# Designing a minibinder against a streptococcal universal stress protein

The target is a universal stress protein from Streptococcus, or possibly one domain of it, and the binder is a helical miniprotein of 84 residues.

Target sequence: MTYQYKRILVGIDGSPQAEIALKKGIQIAINDKAELILAHVIDTRATQSVATLDGFVFEQLENEANRILKKYKELAQEKGLENVKSIIEFGNPKTLLATDIPEKENVDLIMLGATGLSTFERLLIGSSSEYIMRHAAVDILIVRK

Starting binder: PSVEEKYEEAYVAVQLMIFIAEQWKKMEDEEKKKKLYRNFKKLAKFLGIDAEKAFKIFKKDEEEFEYYQKNEFIEIIKEIRKNQ

Predicted starting complex, target first:
């Protein structure tokens, strides 16, 4: 008897690595008969620079997020997964993906692409993936290829 | 502010500039393109870098843009400032 996930969170940033994580998440959700939750976080950590922008830029950010999430929701449906929903949040990707969204959505698996493993993120403080690994209370799957 | 906070501020600003440049390349409406560039200039001013030079770099094709990602965004900022 194998463990089955019930509610799987995939972090979506539009990168090829996030798409790879998404495709694996779809298959796991089908196999486990789980809900797949696609989350995109619009990063607003830099309050000074973000405060200088007008609403048009935020409209474009939100439009692009909706386009990406719609594309991936349709991909999931094409592969036979109907139990999929999407979330857009503004804030800190690290805390939102590690704790806030998983707690609110009762997630038991967090899936991330390896995009947060870039050289400069590792050199300074680590990536969002590393933060999530240290602080999440549920299983984490880092999808590499 | 901490080193982490300064880094995050610069990182987010650069990511927003990249996003704006990509939207600018796709945008057909000239008034919306002007609005995008105006916001790009605001971020360049925040970073203390030349907007026109930064824009030339960030609107380049994907092959050249990938090169700058590999060399860290901080090095990109230093290169822009060096040529000011």
């Amino acid at each position: 008897m194998t463990y089955q996930y019930k509610r799987i969170l995939v972090g979506i940033d539009g990168s090829p690595q996030a798409e790879i994580a998404l495709k694996k998440g779809i298959q796991i959700a089908i196999n486990d008969k789980a809900e797949l939750i696609l989350a995109h976080v619009i990063d607003t950590r830099a309050t000074q620079s973000v405060a200088t922008l007008d609403g048009f830029v935020f409209e474009q950010l939100e439009n692009e997020a909706n386009r990406i999430l719609k594309k991936y929701k349709e991909l999931a449906q094409e592969k036979g997964l109907e139990n999929v929903k999407s979330i857009i949040e503004f804030g800190n990707p690290k805390t939102l993906l590690a704790t806030d969204i998983p707690e609110k959505e009762n997630v038991d698996l967090i899936m991330l692409g390896a995009t947060g493993l870039s050289t400069f993120e590792r050199l300074l403080i680590g990536s969002s993936s590393e933060y999530i690994m240290r602080h999440a209370a549920v299983d984490i799957l880092i999808v590499r290829k | 502010p901490s080193v982490e906070e300064k880094y995050e501020e610069a990182y987010v600003a650069v990511q927003l500039m990249i996003f704006i440049a990509e939207q600018w390349k796709k945008m057909e409406d000239e008034e919306k393109k002007k609005k995008l560039y105006r916001n790009f200039k605001k971020l360049a001013k925040f970073l203390g870098i030349d907007a026109e030079k930064a824009f030339k770099i960030f609107k380049k094709d994907e092959e050249e843009f990938e090169y700058y990602q590999k060399n860290e965004f901080i090095e990109i900022i230093k290169e822009i400032r060096k040529n000011q």

The site spans the target's helices and loops from Asp43 to Glu64, together with Lys94 and a largely hydrophobic stretch around Phe120. The starting binder meets it with its first two helices. All structures and outcomes here are computed predictions, with no experiment behind them.

## Glutamate 8 to glutamine, leucine 36 to lysine, phenylalanine 46 to leucine

The binder's Glu8 forms salt bridges with the target's Arg45 and Lys94, while its Leu36 rests on Phe56 and its Phe46 on Gln48 and Ser49. Changing all three severely compromises predicted affinity. No reliable bound arrangement emerges, so there are no new contacts to inspect and no single change to blame. The starting binder remains the current lead.

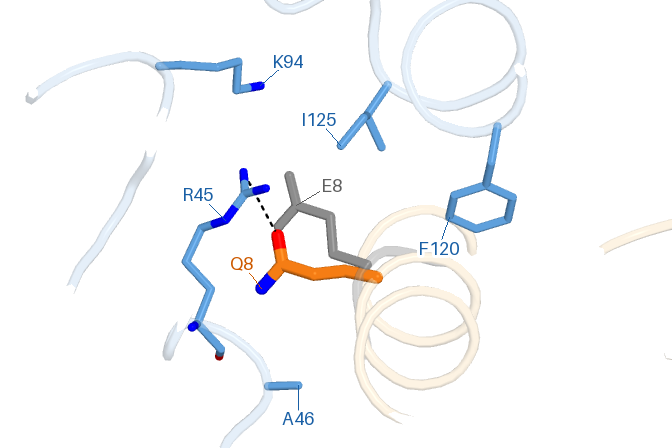
Glutamate 8 to glutamine near Arg45 and Lys94, with the old side chain in gray, the new in orange and target residues in blue. The close-ups each come from a single predicted structure, whose polar contacts are dashed; only those that persist from model to model count as bonds in the text.

## Glutamate 8 to tryptophan

This design replaces only Glu8, the partner of the target's Arg45 and Lys94. Relative to the current lead, the modelled interaction is neither stronger nor weaker. Trp8 gives up the salt bridges but lies against the target's Arg45, Glu121 and Ile125, so its broad ring may repay the lost attraction. The change is not kept.

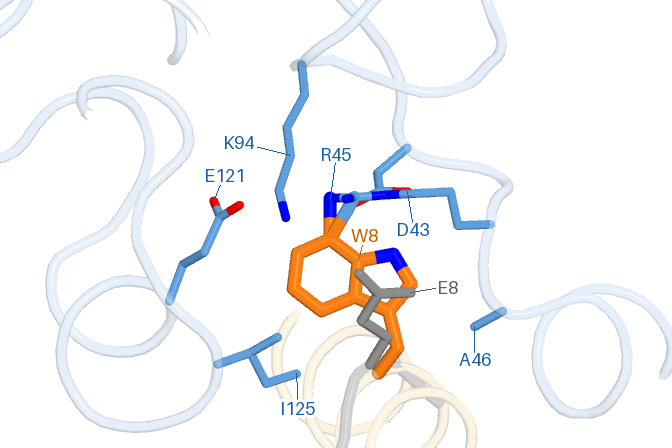
Glutamate 8 to tryptophan, with the target's Arg45, Lys94, Glu121 and Ile125.

## Lysine 26 to methionine

The binder's Lys26 sits near the target's Arg67, another positive charge. Predicted binding strength with methionine seems level with the current lead. Met26 finds no lasting partner, and the repulsion it removes was probably minor. Lysine stays.

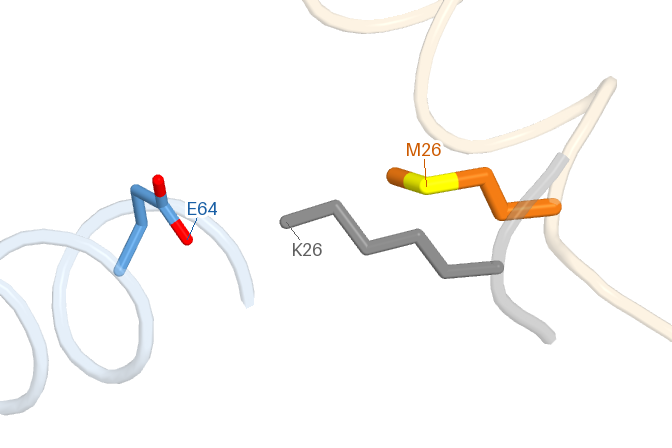
Lysine 26 to methionine, with the target's Glu64.

## Glutamate 8 to histidine

The binder again gives up the acid that pairs with the target's Arg45 and Lys94. Predicted affinity declines from the current lead. His8 touches Arg45 and hydrogen-bonds to it and to Asp43, but it plausibly offers neither glutamate's charge nor tryptophan's broad surface. Glutamate stays.

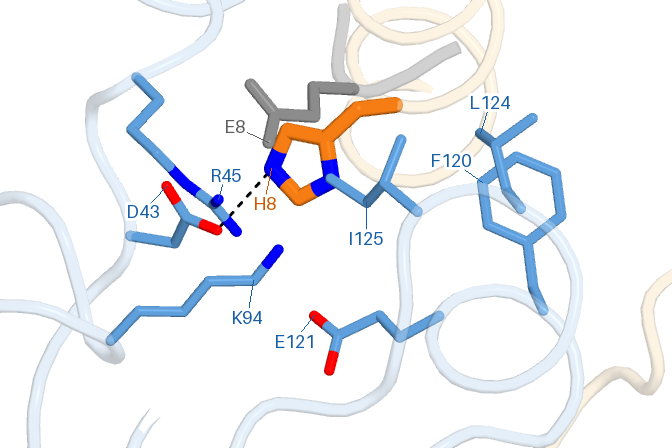
Glutamate 8 to histidine, with the target's Asp43, Arg45 and Lys94.

## Phenylalanine 19 to valine

The binder's Phe19 lies across Gln60, Leu61 and Glu64 on a target helix. Valine renders the binder far less sticky in the model. Val19 reaches only Leu61, suggesting that a short side chain leaves an important surface uncovered. The design is dropped.

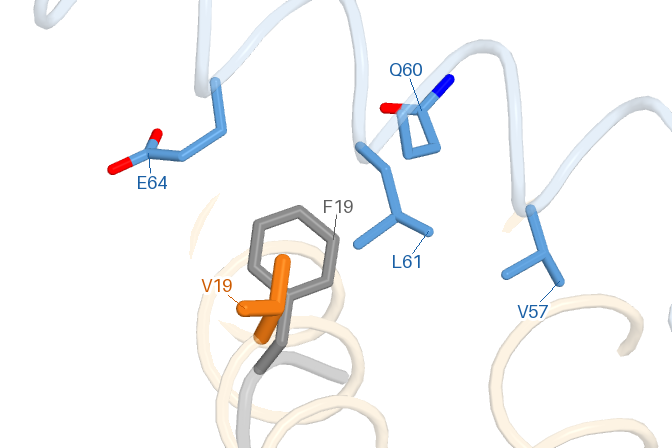
Phenylalanine 19 to valine, with the target's Gln60, Leu61 and Glu64.

## Tyrosine 11 to tryptophan

The binder's Tyr11 leans on the target's Phe120. With tryptophan, computed affinity seems about the same as the current lead's. Trp11 keeps that contact, while the binder shifts and its Arg38 gains a salt bridge with the target's Asp54. Either ring apparently serves, and tyrosine stays.

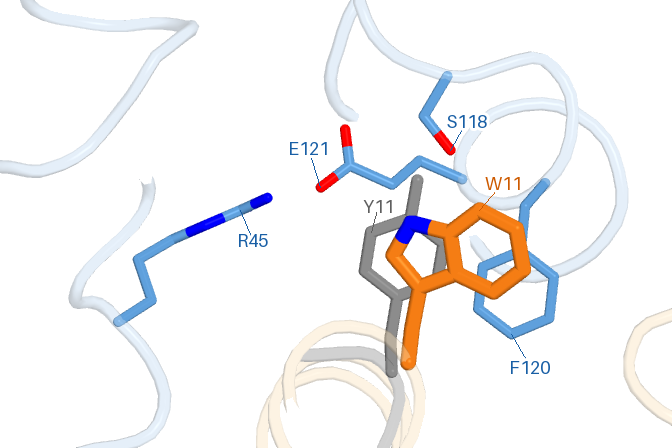
Tyrosine 11 to tryptophan, with the target's Phe120 and Glu121.

## Valine 12 to serine

The binder's Val12 sits against the target's Asp43 and Ala46. The change to serine boosts predicted affinity. Ser12 hydrogen-bonds to Asp43 and the backbone of Ala46, and nestles against Arg45 and Ala46. A small hydroxyl likely satisfies polar groups that valine could only cover.

Elsewhere, the binder's Met27 gains contact with the target's Phe56, and its Asn39 trades a hydrogen bond to Asp54 for packing. This design becomes the current lead.

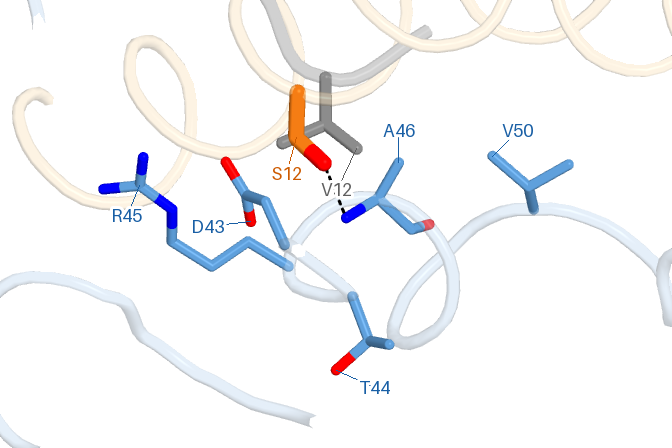
Valine 12 to serine, with the target's Asp43, Arg45 and Ala46.

## Alanine 13 to glycine

The binder's Ala13 only grazes the target's Ala46. Relative to the current lead, glycine leaves the predicted interaction essentially unchanged. Gly13 is just as peripheral, so the methyl group probably adds little. Neighboring Ser12 gains hydrogen bonds to the target's backbone without evident benefit, and alanine stays.

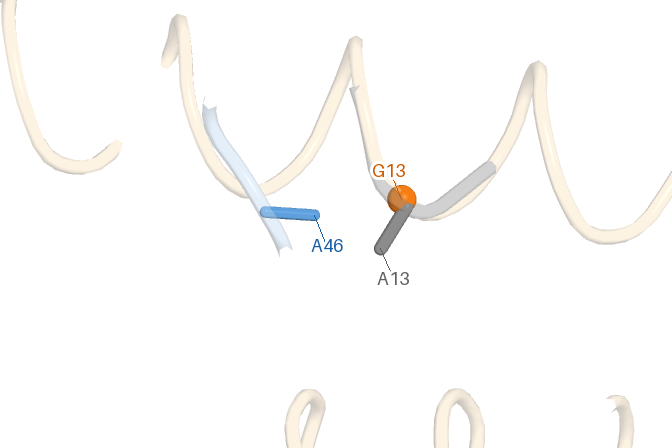
Alanine 13 to glycine, with the target's Ala46.

## Glutamine 23 to threonine

The binder's Gln23 makes slight contact with the target's Gln60. Expected binding strength with threonine is level with the current lead. Thr23 settles against Gln60 and Ser12 again adds backbone hydrogen bonds, but these gains appear too small to matter. The change is not kept.

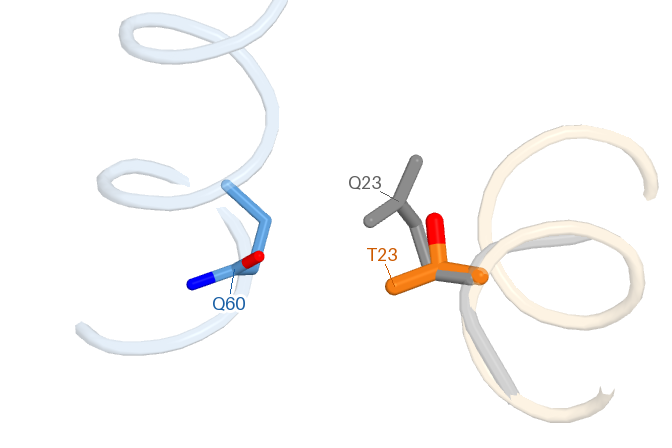
Glutamine 23 to threonine, with the target's Gln60.

## Glutamine 69 to methionine

Gln69, on the binder's fourth helix, has no consistent contact with the target. With methionine, predicted affinity improves over the current lead. Met69 itself only brushes the target's Phe120, but the binder's Ile18 now meets Phe120, its Lys70 meets Thr119 and its Phe73 meets Leu123.

The benefit may therefore be indirect, with a nonpolar side chain helping the fourth helix settle onto this hydrophobic patch. This design, carrying Ser12 and Met69, becomes the current lead.

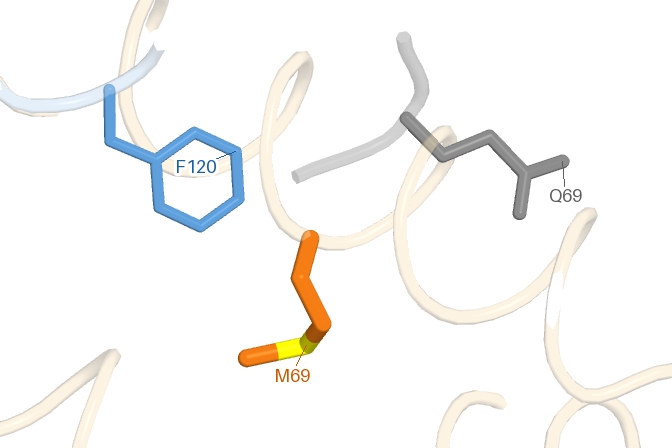
Glutamine 69 to methionine near the target's Phe120, with the old binder laid onto the new pose.

## Tyrosine 7 to alanine, serine 12 to isoleucine, lysine 26 to glutamate

In the current lead, Tyr7 rests on the target's Ile125, Ser12 hydrogen-bonds to Asp43 and Ala46, and Lys26 skims Glu64. The three changes render the binder less sticky in the model.

Ala7 scarcely reaches the target's Leu124, Ile12 packs without hydrogen bonding, and Glu26 has no regular partner. The binder's Glu8, Leu43 and Phe73 also lose some packing. Losing serine's hydroxyl may contribute, but the effects cannot be separated, and none of the changes is kept.

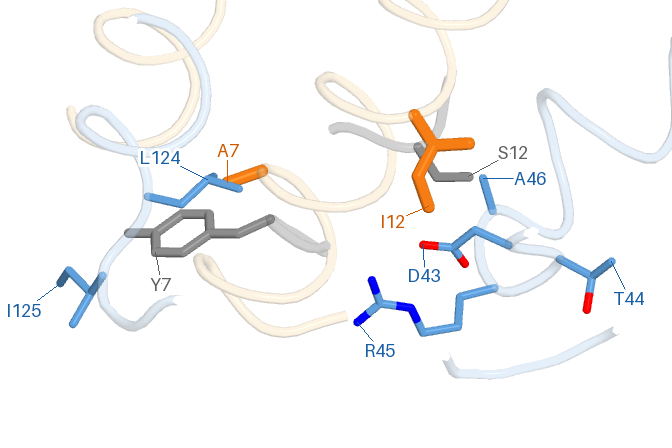
Serine 12 to isoleucine and tyrosine 7 to alanine, with the target's Asp43, Ala46, Leu124 and Ile125.

## Serine 12 to tyrosine

Here Ser12, the binder's link to the target's Asp43, Arg45 and Ala46, changes alone. Predicted affinity is lower than the current lead's. Tyr12 touches Asp43 and Ala46 and hydrogen-bonds to the Asp43 backbone, but loses serine's own bonds. A hydroxyl on a long ring probably cannot reach the same partners, so serine stays.

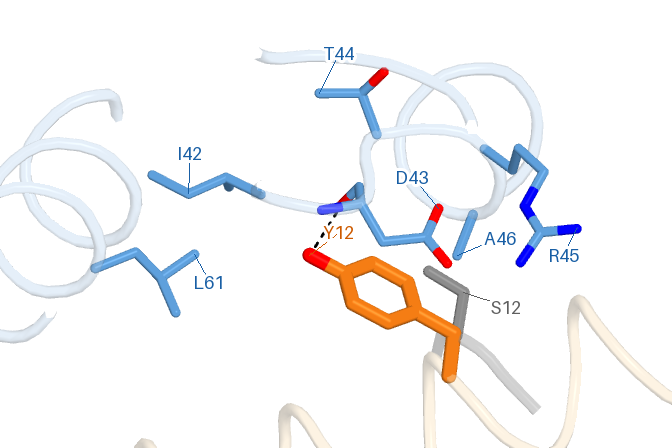
Serine 12 to tyrosine, with the target's Asp43, Arg45 and Ala46.

## Serine 12 to glutamate, phenylalanine 19 to tryptophan, glutamate 66 to tryptophan

The binder's Ser12 bonds to the target's Asp43 and Ala46, its Phe19 covers Gln60, Leu61 and Glu64, and its Glu66 lies at the fringe of Phe120. Together, the changes sharply compromise predicted affinity.

Trp19 keeps the same partners and Trp66 rests on Phe120, although the binder's Phe73 loses the target's Leu124. Glu12 puts a negative charge beside Asp43, which makes repulsion a likely but unproven cause. The design is dropped.

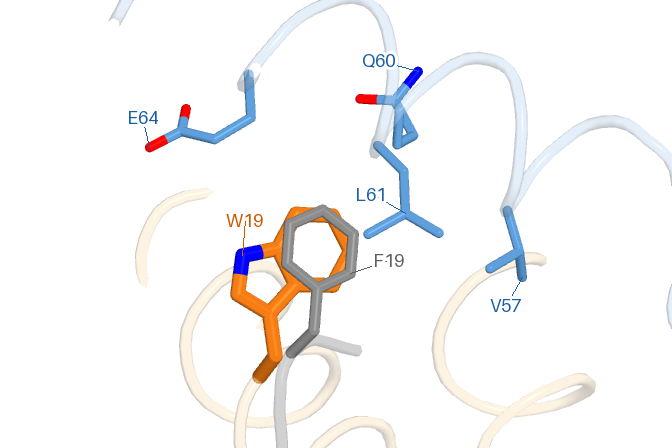
Phenylalanine 19 to tryptophan, with the target's Gln60, Leu61 and Glu64.

## Lysine 26 to glutamate, methionine 27 to phenylalanine, asparagine 39 to aspartate

The binder's Lys26 is just within reach of the target's Glu64, and its Met27 touches Phe56. Its Asn39 lies against Leu53, Asp54 and Val57 and hydrogen-bonds to the Asp54 backbone. Relative to the current lead, the changes make the modelled interaction neither stronger nor weaker.

Glu26 makes no stable contact, Phe27 reaches both Phe56 and Gln60, and Asp39 preserves asparagine's contacts. This region seems tolerant, though gains and losses could be cancelling. None of the changes is kept.

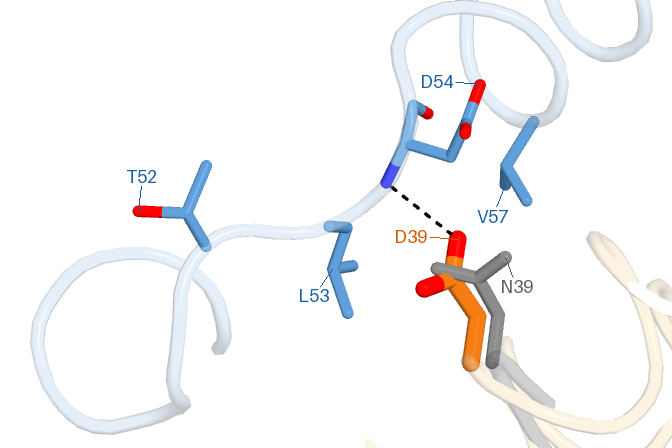
Asparagine 39 to aspartate, with the target's Leu53, Asp54 and Val57.

## Methionine 27 to glutamine

Met27, in a binder loop, rests on the target's Phe56. Predicted binding strength with glutamine seems level with the current lead. Gln27 mostly loses that contact, while the binder's Gln23 moves against the target's Gln60. The loop contact appears dispensable, but methionine stays.

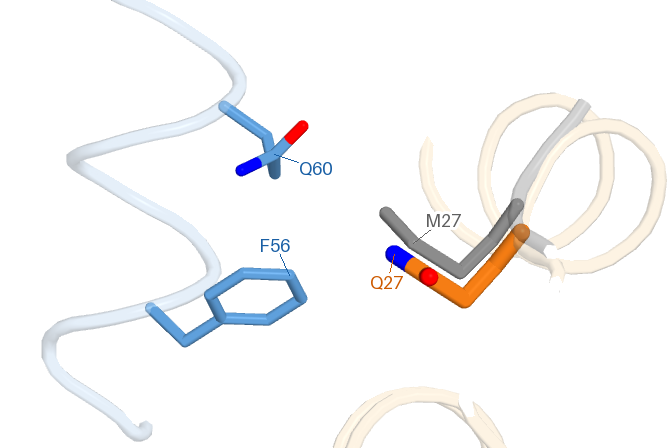
Methionine 27 to glutamine, with the target's Phe56 and Gln60.

## Lysine 32 to histidine

The binder's Lys32 also lies against the target's Phe56. With histidine, computed affinity shows no real departure from the current lead. His32 keeps the contact, suggesting that a ring covers this surface about as well as lysine's carbon chain. The change is not kept.

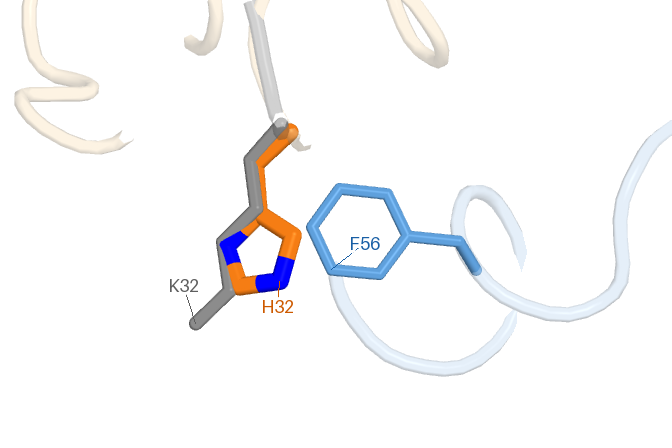
Lysine 32 to histidine, with the target's Phe56.

## Tyrosine 7 to glutamine, glutamine 15 to methionine, phenylalanine 46 to glycine

The binder's Tyr7 rests on the target's Ile125, its Gln15 grazes Phe120, and its Phe46 covers Ser49 and Val50. These changes render the binder stickier in the model than the current lead.

Gln7 keeps contact with Ile125 and adds a hydrogen bond to its backbone, while Met15 packs against Phe120. Gly46 hardly reaches Val50, and the binder's Leu43 loses that contact. However, its Ala13 now meets Val50, and its Glu9 meets Arg45 and Gln48. Removing the ring may let this target segment settle closer, but no single change can take the credit. All three are kept.

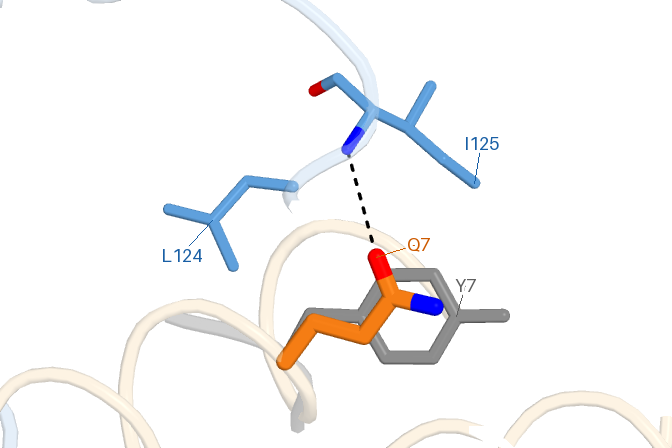
Tyrosine 7 to glutamine, with the target's Leu124 and Ile125.

## What this target wants from a binder

The best design overall combines Gln7, Ser12, Met15, Gly46 and Met69. It is predicted to bind far better than the starting binder, with a confidently modelled interface.

Final binder: PSVEEKQEEAYSAVMLMIFIAEQWKKMEDEEKKKKLYRNFKKLAKGLGIDAEKAFKIFKKDEEEFEYYMKNEFIEIIKEIRKNQ

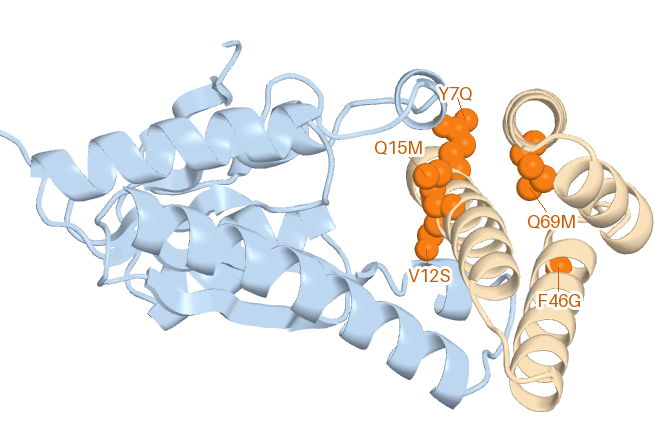
The final complex, with the target in pale blue, the binder in pale orange and side chains that differ from the start as orange spheres.

The predictions favor a small hydrogen-bonding residue at binder position 12, facing the target's Asp43 and Ala46, and a large ring at position 19, across Gln60, Leu61 and Glu64. At position 8 they favor glutamate, which pairs with Arg45 and Lys94, although tryptophan does about as well.

They also favor a nonpolar surface around the target's Phe120, Leu123 and Leu124, supplied by the binder's Tyr11, Val14, Met15, Ile18, Met69, Phe73 and Ile74. The binder's second helix covers the target from Val50 to Val57, and nearby positions 23, 26, 27 and 32 tolerate the changes tried. Gln7, Met15 and Gly46 are supported only as a set.

The predictions argue against shrinking Phe19, placing histidine at position 8, or putting a bulky side chain at position 12, where a negative charge beside the target's Asp43 is also suspect.